The target is a FolB domain-containing protein from Campylobacterales.

Target sequence: MPYTITIEALQLEAVIGVLDAEREKEQPVTAECEIVYERGEDDVIVDYALVAAMIVDMLKKGQYFLLEDALSEIVEAIKASYPVITAVRLKLCKPQILQNCNVCVEKSIKY

Starting minibinder sequence: MSESTRAQFDRLSRENQELALEALLDFLEEAQGFDSFELLPGGAKYLQARPELPNNVKAVFSHFVVDIVQEDLSVDEAIEEYRPYLEEVQ

The predicted pose of the binder on its target:
């Protein structure tokens, strides 16, 4: 039977983006992550504390130019860490980059 | 150790406190030479190889590793910070 872990409203600051101002200062980034996994006979657990920390750590250290690259690398790391995962959806947003909207990019993969 | 992790650790039995710290220090000794990006995936692999550990011990172990990464501690600094806790429990 599949279970879904949802990590909502994860908040951090990171260097991300191609604009000169974005390269010079951290900006607020928010993340939302959904992980689907099958609970197997091994009693294997997808540890949401480790997953949330991986998202934050990779974003803060990666200083990515494109949200798309951040999404691809982070989703790959999550799946590699927990092979029992059958789907990952990760959404990253820059809430302060535009004055009147929240800009988000999302990656969704089934395995 | 963050306040949240300390609260969870303090609720473990003394035996499980010792198990969590022994597992962490064992992992950190293996982790010497890891790149910073390897600690969180490495911790996940460490726990998956040890299914016999109680779930509450695994959870506290995970919080230890998260704290180490968020505090930006090196593996050596983490060993020095956490070894005294094991000595207190033993």
């Amino acid at each position: 039977m599949p279970y879904t872990i949802t990590i909502e409203a994860l908040q951090l600051e990171a260097v991300i983006g191609v604009l000169d101002a974005e390269r010079e200062k951290e900006q607020p980034v928010t993340a939302e992550c959904e992980i689907v996994y099958e609970r197997g006979e091994d009693d294997v657990i997808v540890d949401y504390a480790l997953v949330a920390a991986m998202i934050v750590d990779m974003l803060k250290k990666g200083q990515y130019f494109l949200l798309e690259d951040a999404l691809s690398e982070i989703v790959e790391a999550i799946k590699a860490s927990y092979p029992v995962i059958t789907a990952v959806r990760l959404k990253l947003c820059k809430p302060q980059i535009l004055q009147n909207c929240n800009v988000c990019v999302e990656k969704s993969i089934k395995y | 150790m963050s306040e949240s992790t300390r609260a969870q650790f303090d609720r473990l039995s003394r035996e499980n406190q010792e198990l969590a710290l022994e597992a962490l220090l064992d992992f950190l000794e293996e982790a010497q030479g890891f790149d910073s990006f390897e600690l969180l995936p490495g911790g996940a692999k460490y726990l998956q190889a040890r299914p016999e550990l109680p779930n509450n011990v695994k959870a506290v172990f995970s919080h230890f590793v998260v704290d180490i990464v968020q505090e930006d501690l090196s593996v050596d600094e983490a060993i020095e910070e956490y070894r005294p806790y094991l000595e207190e429990v033993q």

All structures and outcomes described here were computed from models of the binding interface rather than measured.

## Variant 1: H63F

In the starting design, the first parent, H63 on binder helix 4 rested against the target's A49. H63F left the prediction essentially unchanged and was not kept. The phenyl ring met the same alanine, suggesting that histidine's polar atoms contributed little there.

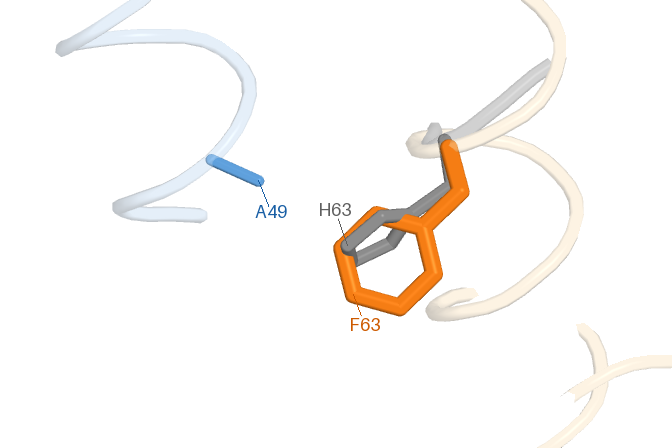
H63F beside the target's A49, with the old side chain gray, the new one orange and target residues blue. Each close-up shows one of several predicted models, with close polar atoms joined by dashes; some don't hold up in repeat predictions, and the text doesn't count them.

## Variant 2: F37M and Q48M

On binder helix 3, F37 grazed the target's D57 and K61, while Q48 hydrogen-bonded to the backbone of target S81. F37M with Q48M gave a predicted loss, and no reliable binding pose emerged. Methionine cannot replace glutamine's amide in that bond, a plausible cause, though neither mutation was tested alone.

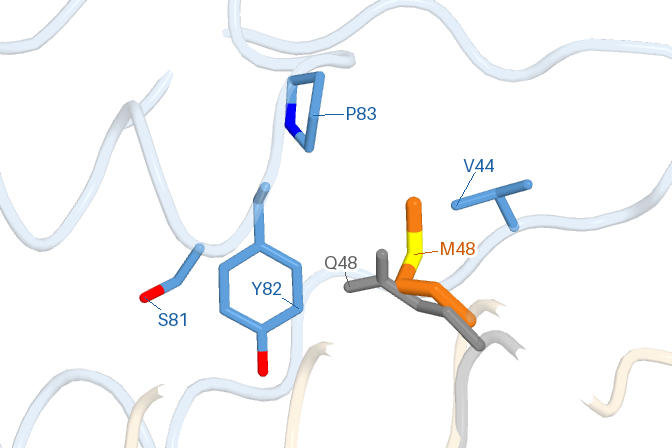
Q48M with the target's V44, S81, Y82 and P83.

## Variant 3: N55V and K58Y

N55V and K58Y changed helix 4, where N55 brushed the target's D43 and I45, and K58 its D47. The result was a predicted loss, with the binder's placement uncertain. Removing an amide and a positive charge may have made this stretch a poorer partner for the acidic target loop.

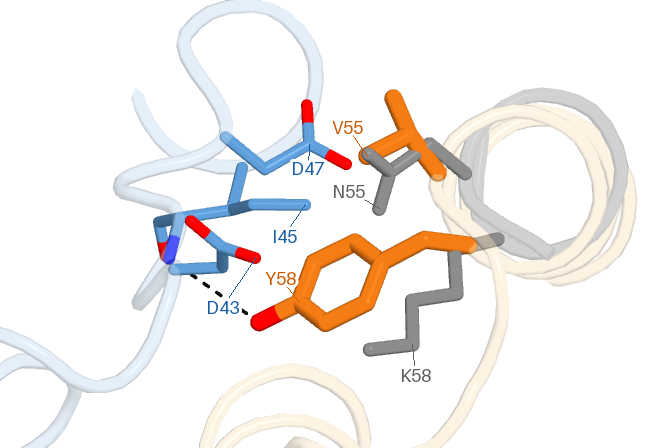
N55V and K58Y near the target's D43, I45 and D47.

## Variant 4: L40I and H63D

L40, on helix 3, packed against the target's A53, M54 and D57, and H63 against its A49. Combining L40I with H63D led to a predicted loss and no dependable pose. Aspartate may have been unwelcome on an already acidic target surface, but its effect could not be separated from the isoleucine's.

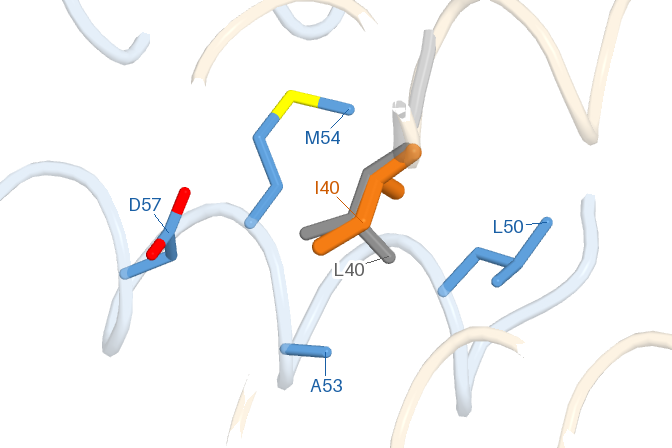
L40I among the target's L50, A53, M54 and D57.

## Variant 5: L40V

L40V shortened the binder side chain lying across the target's A53, M54 and D57. This alone produced a predicted loss, and the complex could no longer be modelled with confidence. Valine is also hydrophobic, so it probably lacked the reach to cover this patch.

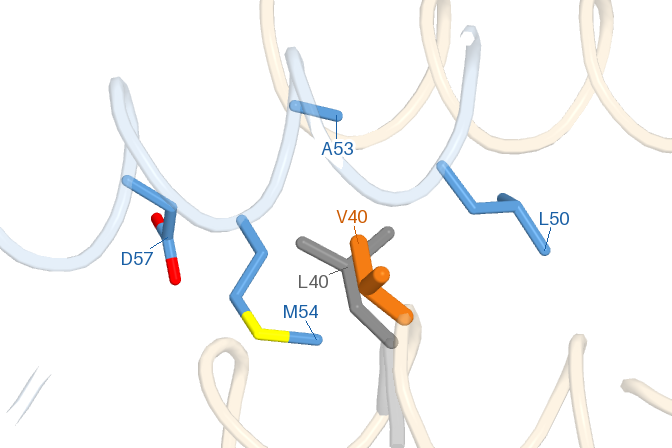
L40V facing the target's L50, A53, M54 and D57.

## Variant 6: L40R and A44I

L40R altered that same contact, while A44I enlarged the alanine one turn along, which touched the target's Y82. A predicted loss followed, again without a trustworthy pose. Arginine was the likelier culprit, since burying its charge against a largely nonpolar patch would be costly even near target D57.

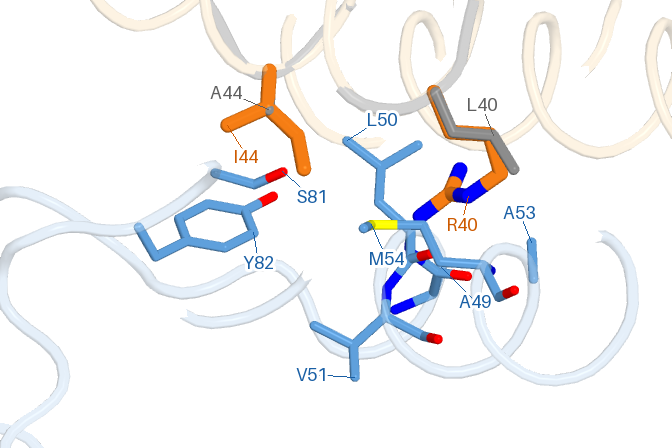
L40R and A44I laid onto the parent's pose, with the target's A49, L50, V51, A53, M54, S81 and Y82.

## Variant 7: G43A and N55R

The binder's G43 made only glancing contact with the target's L50, as did N55 with its D43 and I45. G43A with N55R brought a large predicted gain, and this variant became the parent.

A43 packed against target L50, and R55 formed a salt bridge with target D43. Binder Q48 also settled against target Y82, while binder V66 lost touch with L50. The added methyl group probably filled a gap and steadied helix 3, and arginine suited the acidic loop. Either or both could have driven the gain.

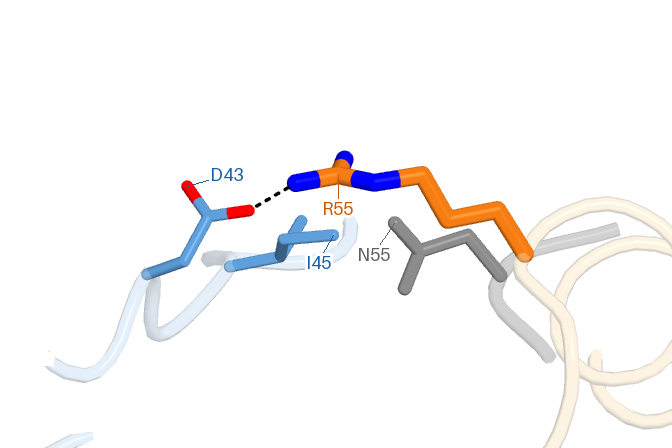
N55R beside the target's D43 and I45.

## Variant 8: L40A and V66A

L40A and V66A trimmed two binder residues that met the target's A53, with L40 also covering its M54 and D57. The pair registered a predicted loss. A40 still touched A53 and M54, but A66 hardly reached the target, and binder A44 and Q48 came away from target Y82. New hydrogen bonds from the binder's backbone to target D57 and K61 apparently could not make up for the missing hydrophobic bulk.

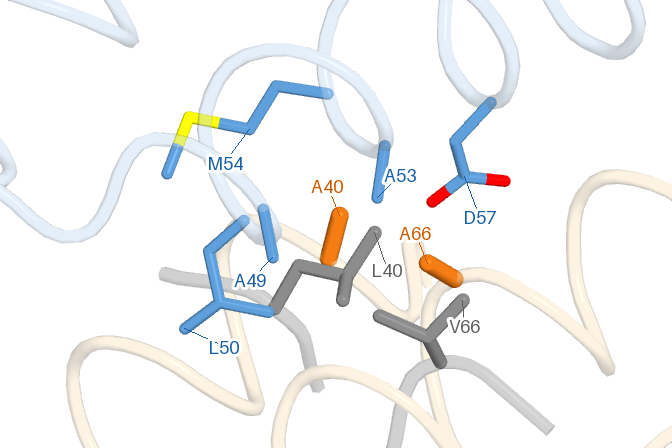
L40A and V66A with the target's A49, L50, A53, M54 and D57.

## Variant 9: A44S and D72G

A44S added a hydroxyl next to the target's Y82, and D72G changed a binder loop residue with no lasting target contact. Together they caused a predicted loss. S44 hydrogen-bonded to target Y82 and the S81 backbone, and G72 stayed clear, so the contacts offered no explanation. The cost of stripping water from serine, or a floppier loop, may have outweighed the new bonds.

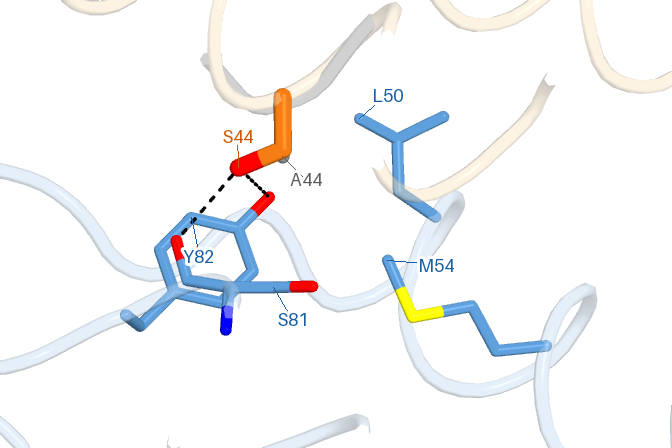
A44S among the target's L50, M54, S81 and Y82.

## Variant 10: F37L

In the current parent, F37 leaned on the target's K61. F37L yielded a predicted gain and was carried forward. Leucine kept that contact and added the target's D57 and M58, so a smaller, nonaromatic side chain seemed to fit better against this helix. With only one mutation, the credit was clear.

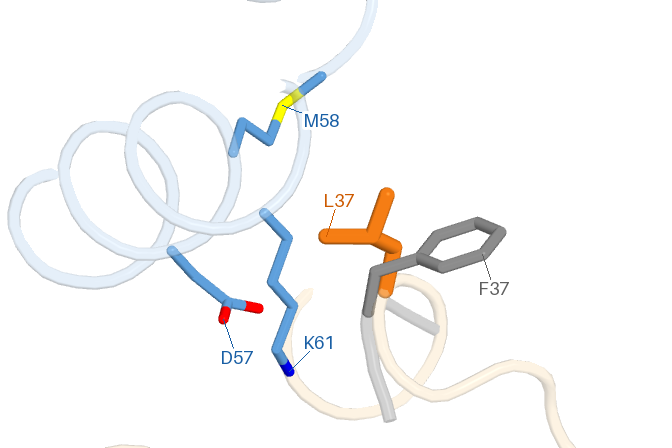
F37L against the target's D57, M58 and K61.

## Variant 11: N16D, P41V and H63Q

N16, on binder helix 2, had no stable target contact, P41 skimmed the target's M54 and S81, and H63 now only brushed its A49. N16D, P41V and H63Q together made a predicted gain and became the new parent.

None of the new side chains gained a contact. Instead, binder S36 hydrogen-bonded to target D57 and K61, and binder D72 formed a salt bridge with K61, while binder L37 released both target residues. Removing proline may have let helix 3 reseat, but no mutation was isolated.

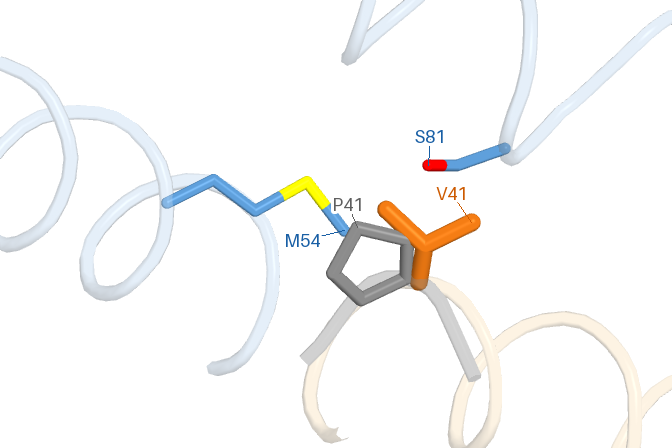
P41V near the target's M54 and S81.

## Variant 12: L40I and A44M

L40I and A44M changed the binder residues on the target's A53, M54 and D57 and on its Y82, respectively. The prediction came out about level, so the parent stayed. I40 added target L50, and M44 spread over target L50, V51, M54 and Y82. However, binder V66, V69 and D72 lost their contacts, perhaps offsetting the extra packing. Isoleucine's tolerance here cast more suspicion on H63D in variant 4, although the parent differed.

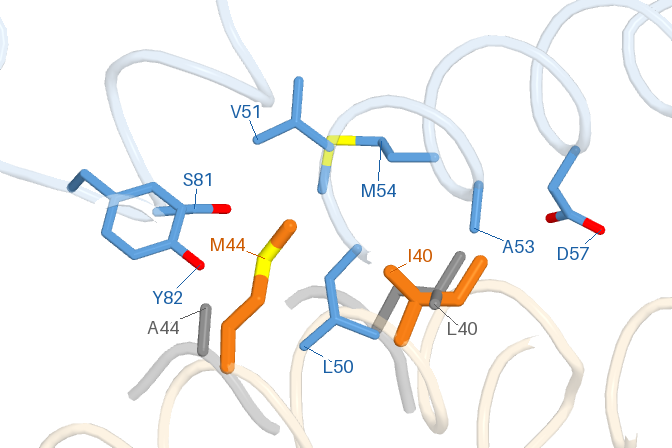
L40I and A44M with the target's L50, V51, A53, M54, D57, S81 and Y82.

## Variant 13: A43G, A44S and Q63E

The binder's A43 packed on target L50, A44 on target Y82, and Q63 sat lightly by target A49. A43G, A44S and Q63E amounted to a predicted loss. G43 largely let go of L50, S44 touched Y82 without hydrogen bonding, and E63 remained peripheral. This fitted a role for the methyl at position 43, but serine at 44 and an acid at 63 had each accompanied a loss before.

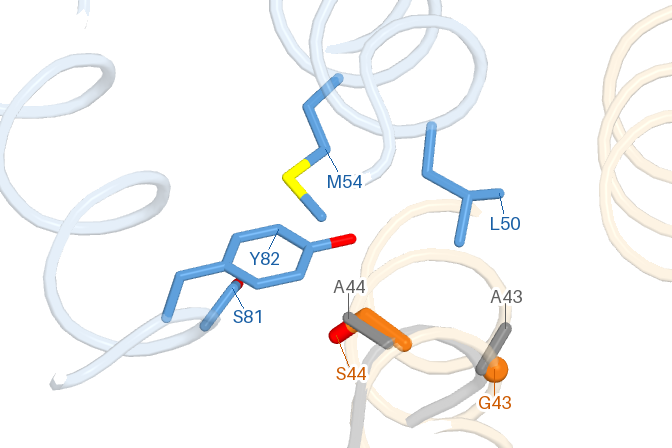
A43G and A44S beside the target's L50, M54, S81 and Y82.

## Variant 14: A44M

A44M alone lengthened the binder side chain touching the target's Y82. There was no appreciable predicted change, and it was not adopted. Methionine again reached target L50, V51, M54 and Y82, this time with no contacts lost elsewhere. The site appeared to have spare room, but why filling it did not help was unclear.

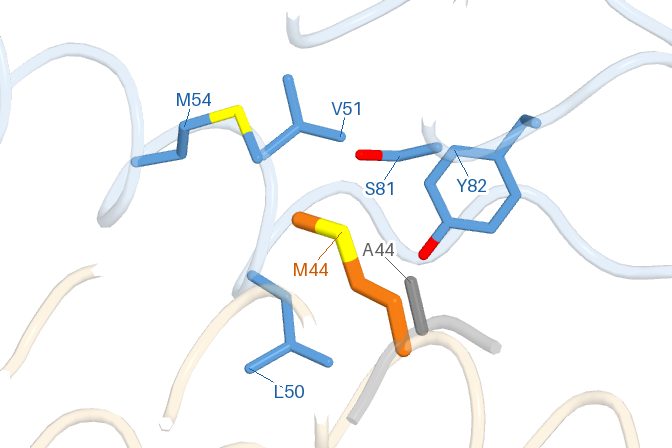
A44M among the target's L50, V51, M54, S81 and Y82.

## Variant 15: S4P, L40I and A44M

S4P changed a helix 1 residue with no persistent target contact, alongside L40I at the target's A53, M54 and D57 and A44M at its Y82. This was a predicted tie with the parent, which was retained. The contacts shifted as in variant 12, and P4 stayed off the interface, suggesting that proline mattered little so near the binder's N terminus.

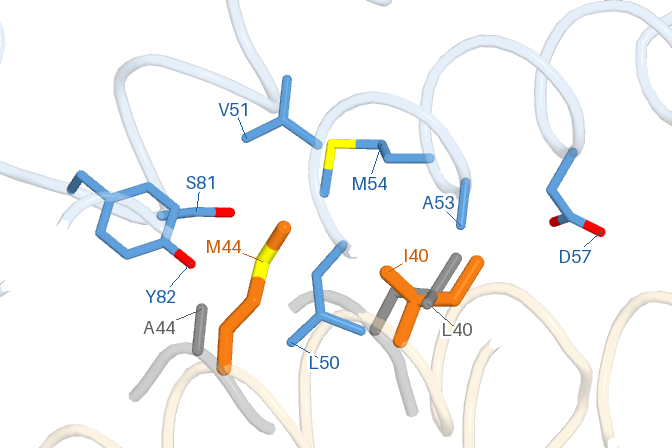
L40I and A44M facing the target's L50, V51, A53, M54, D57, S81 and Y82.

## Variant 16: V41T, A44V and L47Q

On binder helix 3, V41 grazed the target's M54 and S81, A44 met its Y82, and L47 brushed its D47. V41T, A44V and L47Q produced neither a predicted gain nor a loss, and were dropped. T41 remained marginal, V44 packed on target L50, S81 and Y82, and Q47 hydrogen-bonded to target D47. Binder Q48 lost its packing on Y82, so the changes may have cancelled out.

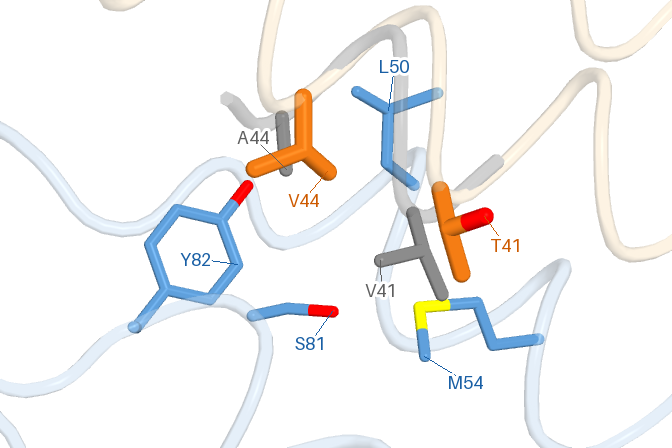
V41T and A44V with the target's L50, M54, S81 and Y82.

## What the predictions favor

The best design was variant 11, carrying N16D, F37L, P41V, G43A, N55R and H63Q. It was a large predicted gain over the start, with a confidently modelled interface.

Final sequence: MSESTRAQFDRLSREDQELALEALLDFLEEAQGFDSLELLVGAAKYLQARPELPRNVKAVFSQFVVDIVQEDLSVDEAIEEYRPYLEEVQ

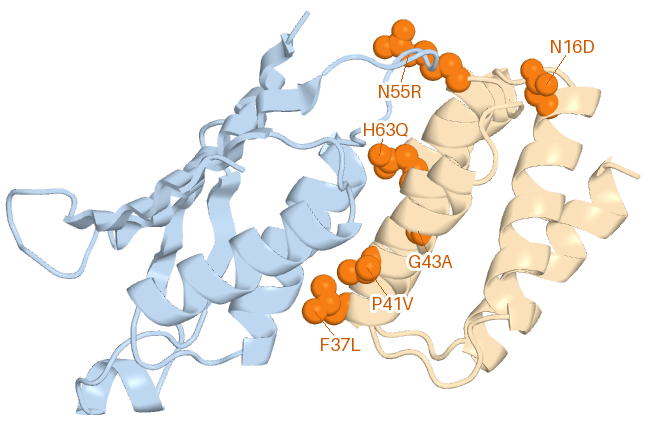
The whole final complex, with the target pale blue, the binder pale orange and side chains that differ from the start as orange spheres.

The predictions favor aliphatic side chains along the target helix spanning L50 to M58. On the binder, that means leucine at 37 against M58, leucine or isoleucine at 40 over A53 and M54, alanine at 43 on L50, and valines at 66 and 69 against A53 and D57. Position 44, by target Y82, accepts alanine, valine or methionine, with no predicted reward for size.

Polar contacts surround this core: binder Q48 to the target's S81 backbone, S62 to its D47, S36 to its D57 and K61, and D72 to its K61. Binder R55 belonged to the largest predicted gain, although its salt bridge to target D43 was not among the final contacts.

The clearest thing to avoid is shrinking binder position 40. Arginine at 40, serine at 44, an acid at 63, a return to glycine at 43, and replacing Q48 or K58 also look unfavorable, though each was tried only alongside other mutations.